Shaping a nanobody against a Bacteroidota RNA methyltransferase

The starting design is a 112-residue nanobody that sets its three CDR loops and part of its framework against strands and loops of a Bacteroidota RNA methyltransferase. All structures and binding changes here are computed predictions, not laboratory observations.

Target sequence, possibly one domain of the protein: MAYDHLLASRIGNLLTLKNVDFTEKDMMGGRIFQVDGKMLCGIHLDKRYGDHLLMARVGEVAYPQALAMDVCLPMDFTGRPMKGYVFVTPAGFVDDDSLGYWLDQCLVFNPLAKASKK

Starting nanobody: EVQLVESGGGLVQAGGSLRLSCVASGIDFDLYILAWYRQPPGNERDWVATIFNGEPYYADSVKGRFTVSRDNAKNTLYLQMNSLEPEDTATYYCWDMNDNIWGQGTLVTVSS

Structure prediction before any mutation:
């Protein structure tokens, strides 16, 4: 099994409780959640970390503060960090309050992604 | 604005090779995650391969036969497909995770 289906259910349940319409897609041995046709967050079983990481799209404004948190890791692609995206370690989504926090950060940014696109 | 154009598909005999290209425009290619998907006839689109966080990832069905790579200078994502099987027959799509944009697809047909 490539990703934690229980974690995917937790995310889906919380989004439903928040009255958010979303879709899901498999990718990278993980699961991507989309809102308004845009990436919101995802689940990734990371080879180097050895556990599931939450991929959170928080946007460039919130990015420096999110990255400074002990539970966050940079998302690097080819040696360059993807600004606006962080990995959250399991300690950062251990319960529904903490997972909900990250979903809220992603939901704040999500409508802005299209308005700020070149 | 964002555009993805796949190319390199065609008809090939089983055991053969093809190299697909996905050229991206309208994005800062270095900061976008692009993925290969495929849609076999009569089926849903399935994930094939991605380069993510400096590492390549593959669906189990293609591991060891397909190689994904990228050339940032050319804004291009590649899929090298070796040891092709009839089950690899599909329309291959490039997908942009950040903005959920699909290319038009390129057809790969593998004959027995």
């Amino acid at each position: 099994m490539a990703y934690d289906h229980l974690l995917a259910s937790r995310i889906g349940n919380l989004l439903t409780l928040k009255n958010v319409d979303f879709t899901e897609k498999d990718m990278m041995g993980g699961r991507i959640f989309q809102v308004d046709g845009k990436m919101l967050c995802g689940i990734h079983l990371d080879k180097r970390y050895g556990d599931h990481l939450l991929m959170a799209r928080v946007g460039e404004v919130a990015y420096p503060q999110a990255l400074a948190m002990d539970v966050c890791l940079p998302m690097d692609f080819t040696g360059r960090p993807m600004k606006g995206y962080v990995f959250v370690t399991p300690a950062g989504f251990v319960d529904d309050d903490s997972l909900g926090y990250w979903l809220d950060q992603c939901l704040v940014f999500n409508p802005l992604a299209k308005a700020s696109k070149k | 604005e964002v555009q993805l154009v796949e190319s390199g598909g065609g008809l090939v005999q089983a055991g053969g090779s093809l190299r697909l290209s996905c050229v991206a425009s309208g994005i800062d290619f270095d900061l976008y995650i692009l993925a290969w998907y495929r849609q076999p006839p009569g089926n849903e689109r399935d994930w094939v391969a991605t380069i993510f966080n400096g590492e390549p990832y593959y669906a189990d069905s293609v591991k060891g036969r397909f190689t994904v790579s990228r050339d940032n200078a050319k804004n291009t994502l590649y899929l090298q497909m070796n040891s092709l099987e009839p089950e690899d027959t599909a329309t291959y799509y490039c997908w942009d995770m950040n903005d959920n944009i699909w290319g038009q697809g390129t057809l790969v047909t593998v004959s027995s």

Numbering is sequential along each chain, not by an antibody scheme. CDR1 lies against the target's Arg80 and Met82, CDR2 around its Met28, His44 and Phe87, and CDR3 across its Met27, Met39 and Arg57. The framework reaches target residues 25 to 28. Each step substitutes nanobody residues in the baseline, the best design so far, which stays in place unless a step improves on it.

Step 1. What does Tyr57→Phe do in CDR2?

Result: predicted binding is reduced. Tyr57 hydrogen-bonds to the target's His44 and packs against Met28, His44 and Lys47, whereas Phe keeps only the Met28 contact. The hydroxyl probably holds the ring in place.

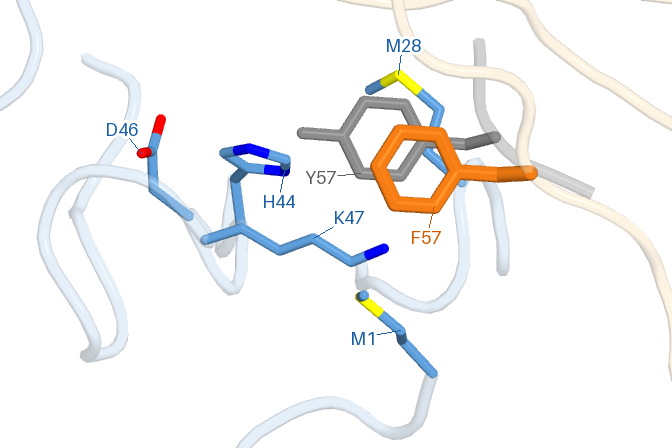
Tyr57→Phe near target Met28, His44 and Lys47, with the old side chain gray, the new one orange and target residues blue. Here and below, any dashes link polar atoms that lie close in one sampled model; the text follows the consensus of the predictions, so the two can differ.

Step 2. How does Asn53→Val, also in CDR2, fare?

Result: predicted binding is essentially unchanged. Asn53 bonds to the backbone of target Asp76 and touches Phe87, while Val rests on Phe77. The new greasy contact may offset what is lost, including nanobody Tyr57's bond to target His44.

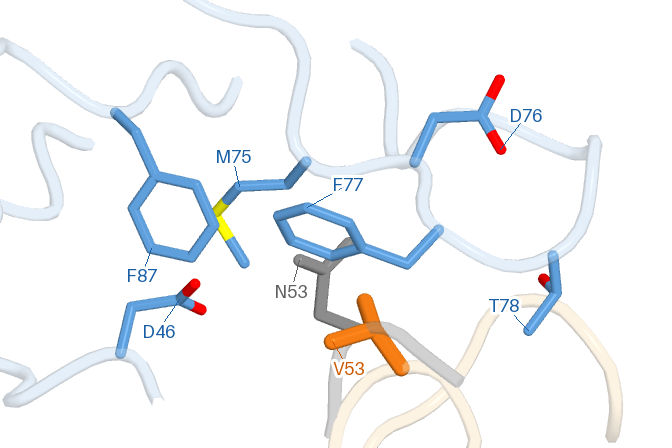
Asn53→Val beside target Asp76, Phe77 and Phe87.

Step 3. What follows from Asn98→Leu in CDR3?

Result: this variant is expected to be a weaker binder. Asn98 hydrogen-bonds to the target's Tyr85 and, through its backbone, to Arg57. Leu cannot make a side-chain hydrogen bond, which may matter, but the model settles on no reliable placement.

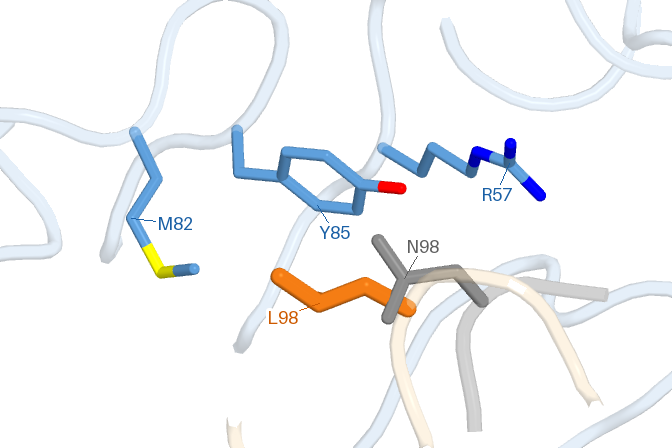
Asn98→Leu near target Arg57, Met82 and Tyr85.

Step 4. What about Tyr32→Ile + Met97→Phe + Asn98→Leu, spanning CDR1 and CDR3?

Result: predicted binding is about level with the baseline. The nanobody shifts. Phe97 keeps the target's Met27 but trades Met39 and Met55 for Lys25 and Ile32, and Leu98 now packs on target Met39 and Tyr85. Nanobody position 32 only grazes the target either way. Leu98 thus seems tolerable with these partners, perhaps because of the shift.

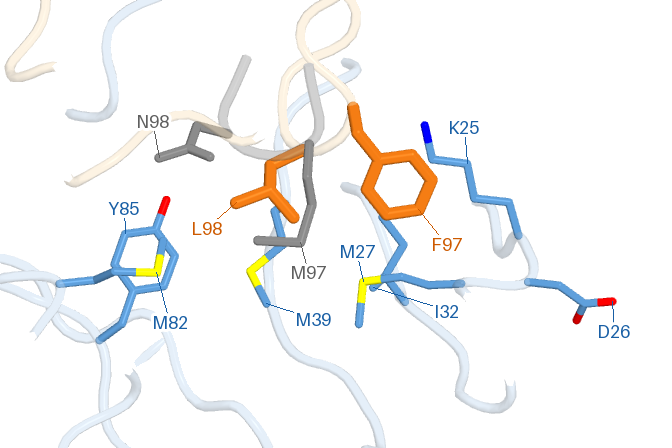
Met97→Phe + Asn98→Leu among target Lys25, Met27, Ile32, Met39 and Tyr85.

Step 5. How does Glu55→Tyr in CDR2 compare?

Result: it is predicted to boost binding and becomes the baseline. Glu55 forms a salt bridge with the target's Arg48, while Tyr lies against both Lys47 and Arg48. These long side chains offer hydrocarbon as well as charge, and covering them with a ring is plausibly worth more than the ion pair. Nanobody Tyr57 also gains a bond to the backbone of target Lys47.

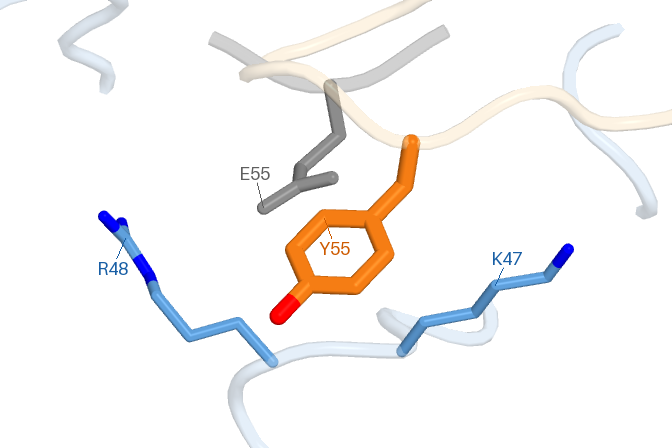
Glu55→Tyr beside target Lys47 and Arg48.

Step 6. What comes of Leu31→Gln + Ile33→Trp + Phe52→Lys, in CDR1 and CDR2?

Result: the variant underperforms in silico. Gln31 leaves the target's Arg80 for backbone bonds at Pro81 and Lys83. Trp33 loses Ile's contacts with target Met28 and Met82, and Lys52 gives up Met28 and Phe87 while bonding to Gly29 and His44. The new hydrogen bonds apparently do not repay the lost packing, though no single substitution can be blamed.

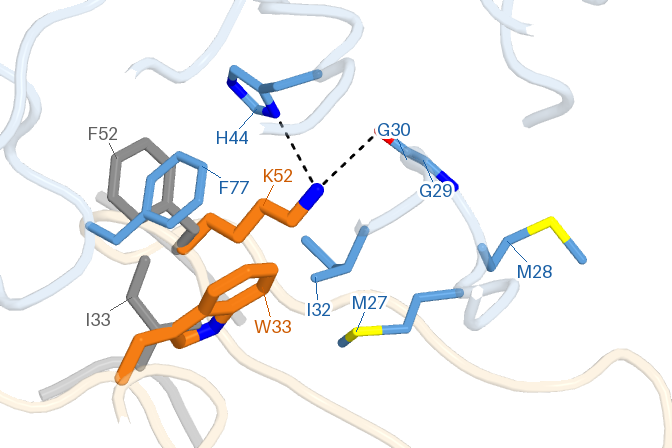
Ile33→Trp + Phe52→Lys near target Met27, Met28, Gly29, His44 and Phe77.

Step 7. How does CDR2 respond to Asn53→Ser + Tyr55→Lys + Pro56→Trp?

Result: predicted binding is greatly reduced. In the baseline, Asn53 touches target Phe77, Tyr55 covers Lys47 and Arg48, and Pro56's backbone bonds to Lys47. The variant has no trustworthy docking. Lys55 may be repelled by the basic pair, and losing proline may loosen the loop.

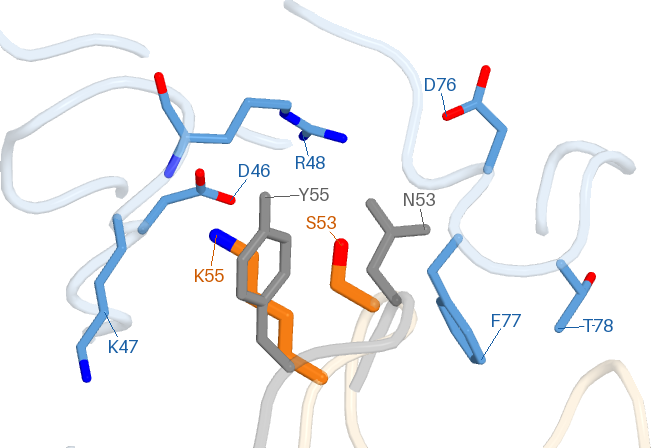
Asn53→Ser + Tyr55→Lys near target Lys47, Arg48 and Phe77.

Step 8. And Asp30→Phe + Asp99→Arg + Asn100→Gly, in CDR1 and CDR3?

Result: the design scores far below the baseline in the model, and its placement is uncertain. The substitutions remove Asp30's salt bridge to target Arg80 and the Asn100 side chain, which reaches Gln34 and Gly37. They also put a positive charge where Asp99 brushes target Lys114. Any of these could contribute.

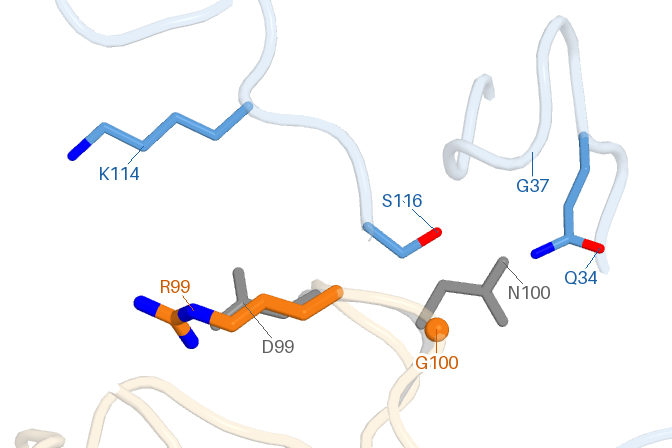
Asp99→Arg + Asn100→Gly near target Gln34, Gly37, Lys114 and Ser116.

Step 9. What does Asn100→Thr do in CDR3?

Result: predicted binding is improved, and Thr100 is carried forward. Like Asn, Thr bonds to the backbone of target Gly37. It gives up the bond to Gln34 but hydrogen-bonds to Ser116 through both side chain and backbone, so the compact hydroxyl residue seems to fit better. Nanobody Trp95 also picks up target Ile32.

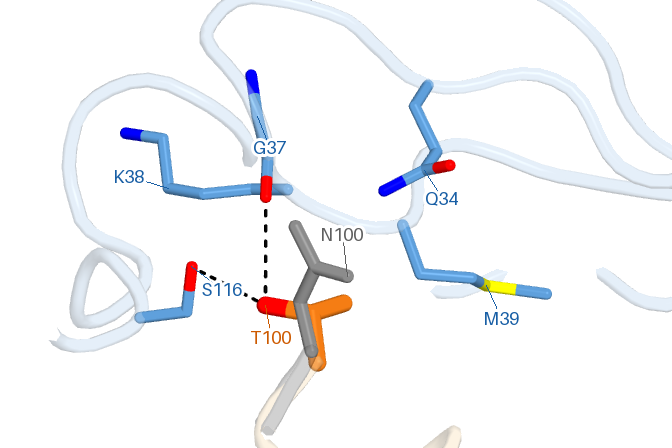
Asn100→Thr among target Gln34, Gly37 and Ser116.

Step 10. Where does Leu31→Ile + Tyr32→Arg + Asn98→Glu, in CDR1 and CDR3, lead?

Result: it outperforms the baseline in silico, and all three substitutions are kept. The contacts explain little. Ile31 leans on target Arg80 as Leu did, and Arg32 has no lasting partner where Tyr grazed Phe77. Glu98, like Asn98 in this baseline, only skims target Arg57 and Tyr85. Nanobody Met97 gains contact with Tyr85, but credit cannot be divided.

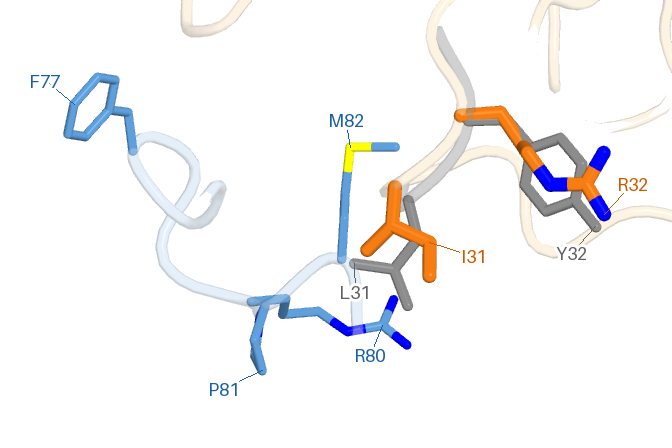
Leu31→Ile + Tyr32→Arg near target Phe77, Arg80 and Met82.

Step 11. What happens with Ile33→Thr + Phe52→Trp + Asn53→Ser, in CDR1 and CDR2?

Result: a much weaker binder is expected, and the model finds no dependable fit. Ile33 and Phe52 cover a patch of target methionines and phenylalanines, with Asn53 at its edge, bonded to the Thr78 backbone. Thr may be too polar and Trp too bulky, but their effects are not separated.

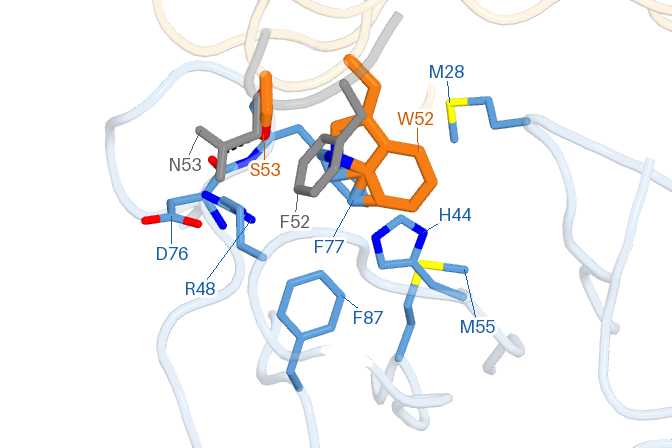
Phe52→Trp + Asn53→Ser near target Met28, Phe77 and Phe87.

Step 12. What is the effect of Phe52→Glu alone?

Result: it is predicted to diminish binding sharply, leaving the pose unresolved. Phe52 nestles among the target's Met28, Met75, Phe77 and Phe87. A carboxylate there would probably shed water without finding a compensating partner.

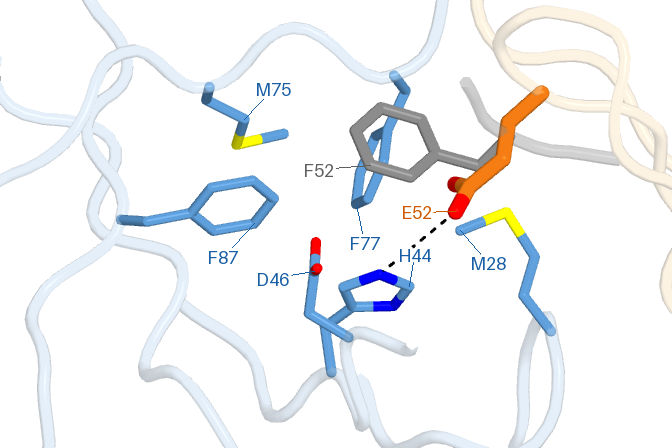
Phe52→Glu among target Met28, Met75, Phe77 and Phe87.

Step 13. How does Tyr57→Val turn out?

Result: predicted binding drops steeply, with no credible arrangement of the complex. Tyr57 packs against and bonds to the target's His44 and Lys47, and also touches Met28. Val lacks both hydroxyl and ring, so together with step 1 this suggests that both matter.

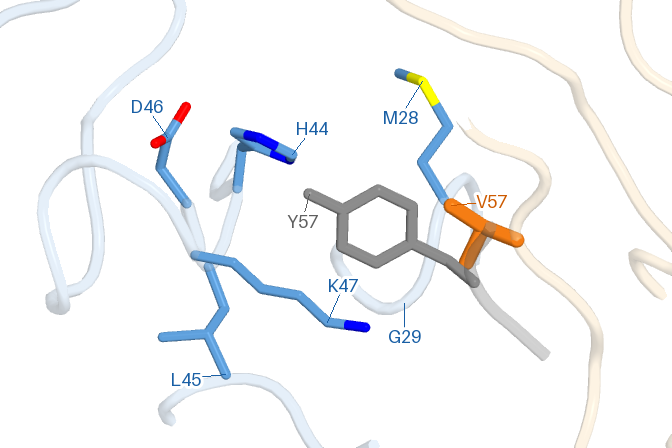
Tyr57→Val near target Met28, His44 and Lys47.

Step 14. What does Glu98→Leu bring to CDR3?

Result: the variant heavily underperforms in silico and cannot be placed reliably. Glu98's faint contacts with target Arg57 and Tyr85 do not explain so large a loss. As in step 3, a polar residue seems preferred unless other positions change too.

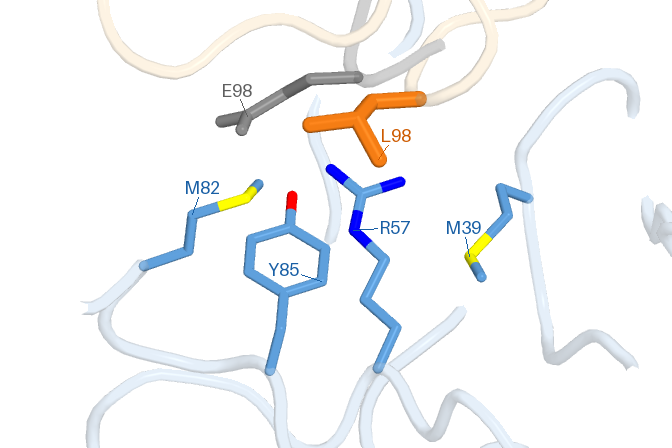
Glu98→Leu near target Arg57 and Tyr85.

Step 15. What about Thr50→Ile in CDR2?

Result: predicted binding is strongly reduced, and the docking becomes uncertain. Thr50 packs against target Met28 and hydrogen-bonds to its backbone. Ile is larger and has no hydroxyl, so it may crowd the site and leave that backbone unpaired.

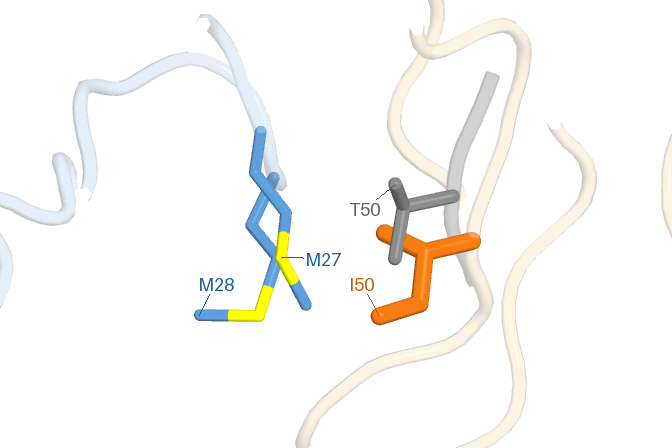
Thr50→Ile beside target Met27 and Met28.

Step 16. How does Asn53→Phe fare?

Result: it scores well below the baseline in the model, with no convincing pose. Asn53 touches target Phe77 and bonds to the Thr78 backbone. Since Val was tolerated in an earlier baseline, bulk is a likelier problem than lost polarity.

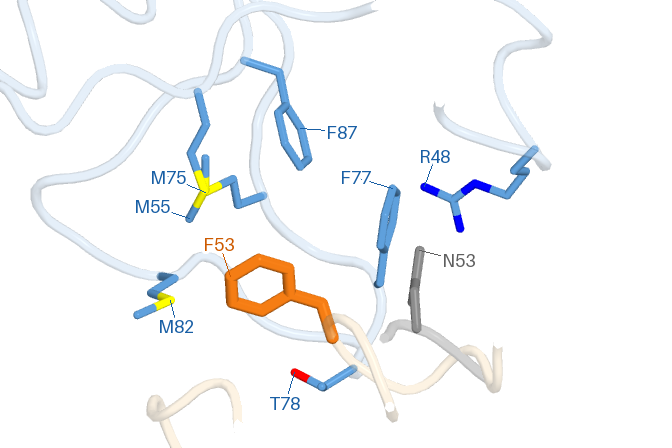
Asn53→Phe near target Met75, Phe77, Thr78 and Phe87.

Step 17. What does Asp30→Tyr do in CDR1?

Result: it is expected to be a far weaker binder. Tyr still packs on the target's Arg80, but Asp30's salt bridge is gone. Unlike at position 55, a ring appears to be a poor substitute for the charge.

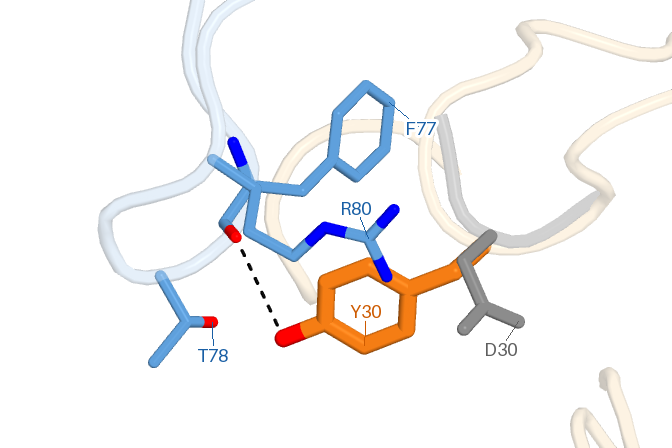
Asp30→Tyr beside target Arg80.

The best design overall comes from step 10 and carries Leu31→Ile + Tyr32→Arg + Glu55→Tyr + Asn98→Glu + Asn100→Thr. Its interface is confidently modelled, and its predicted binding is far above that of the start.

Final nanobody: EVQLVESGGGLVQAGGSLRLSCVASGIDFDIRILAWYRQPPGNERDWVATIFNGYPYYADSVKGRFTVSRDNAKNTLYLQMNSLEPEDTATYYCWDMEDTIWGQGTLVTVSS

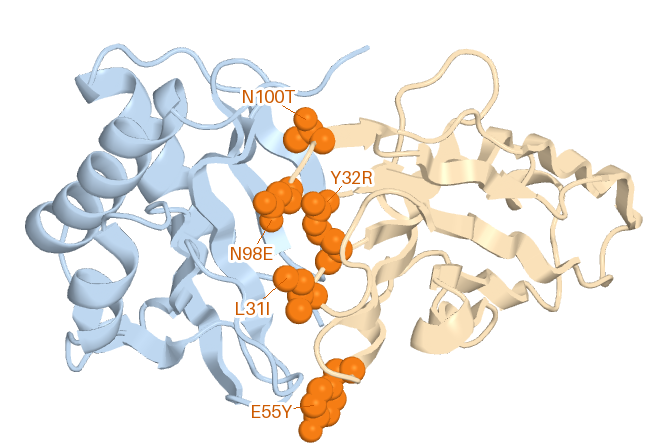
The whole final complex, with the target pale blue, the nanobody pale orange and side chains that differ from the start as orange spheres.

The predictions favor hydrophobic cover for the target's methionine-rich face. Nanobody Phe52 sits among target Met28, Met75, Phe77 and Phe87, while Ile33, Trp47, Trp95 and Met97 surround target Met27, though none of those four was tested alone. Around this core, the model prefers tyrosines at nanobody positions 55 and 57 for the target's His44, Lys47 and Arg48, and an acid at 30 for its Arg80. It also favors small hydroxyl side chains at 50, for the backbone of target Met28, and at 100, for target Gly37 and Ser116, along with a polar residue at 98.

The predictions argue against charge at nanobody position 52, bulk at 53, a lone change to leucine at 98, and trading away the hydrogen bonds at 50 and 57 or the salt bridge at 30.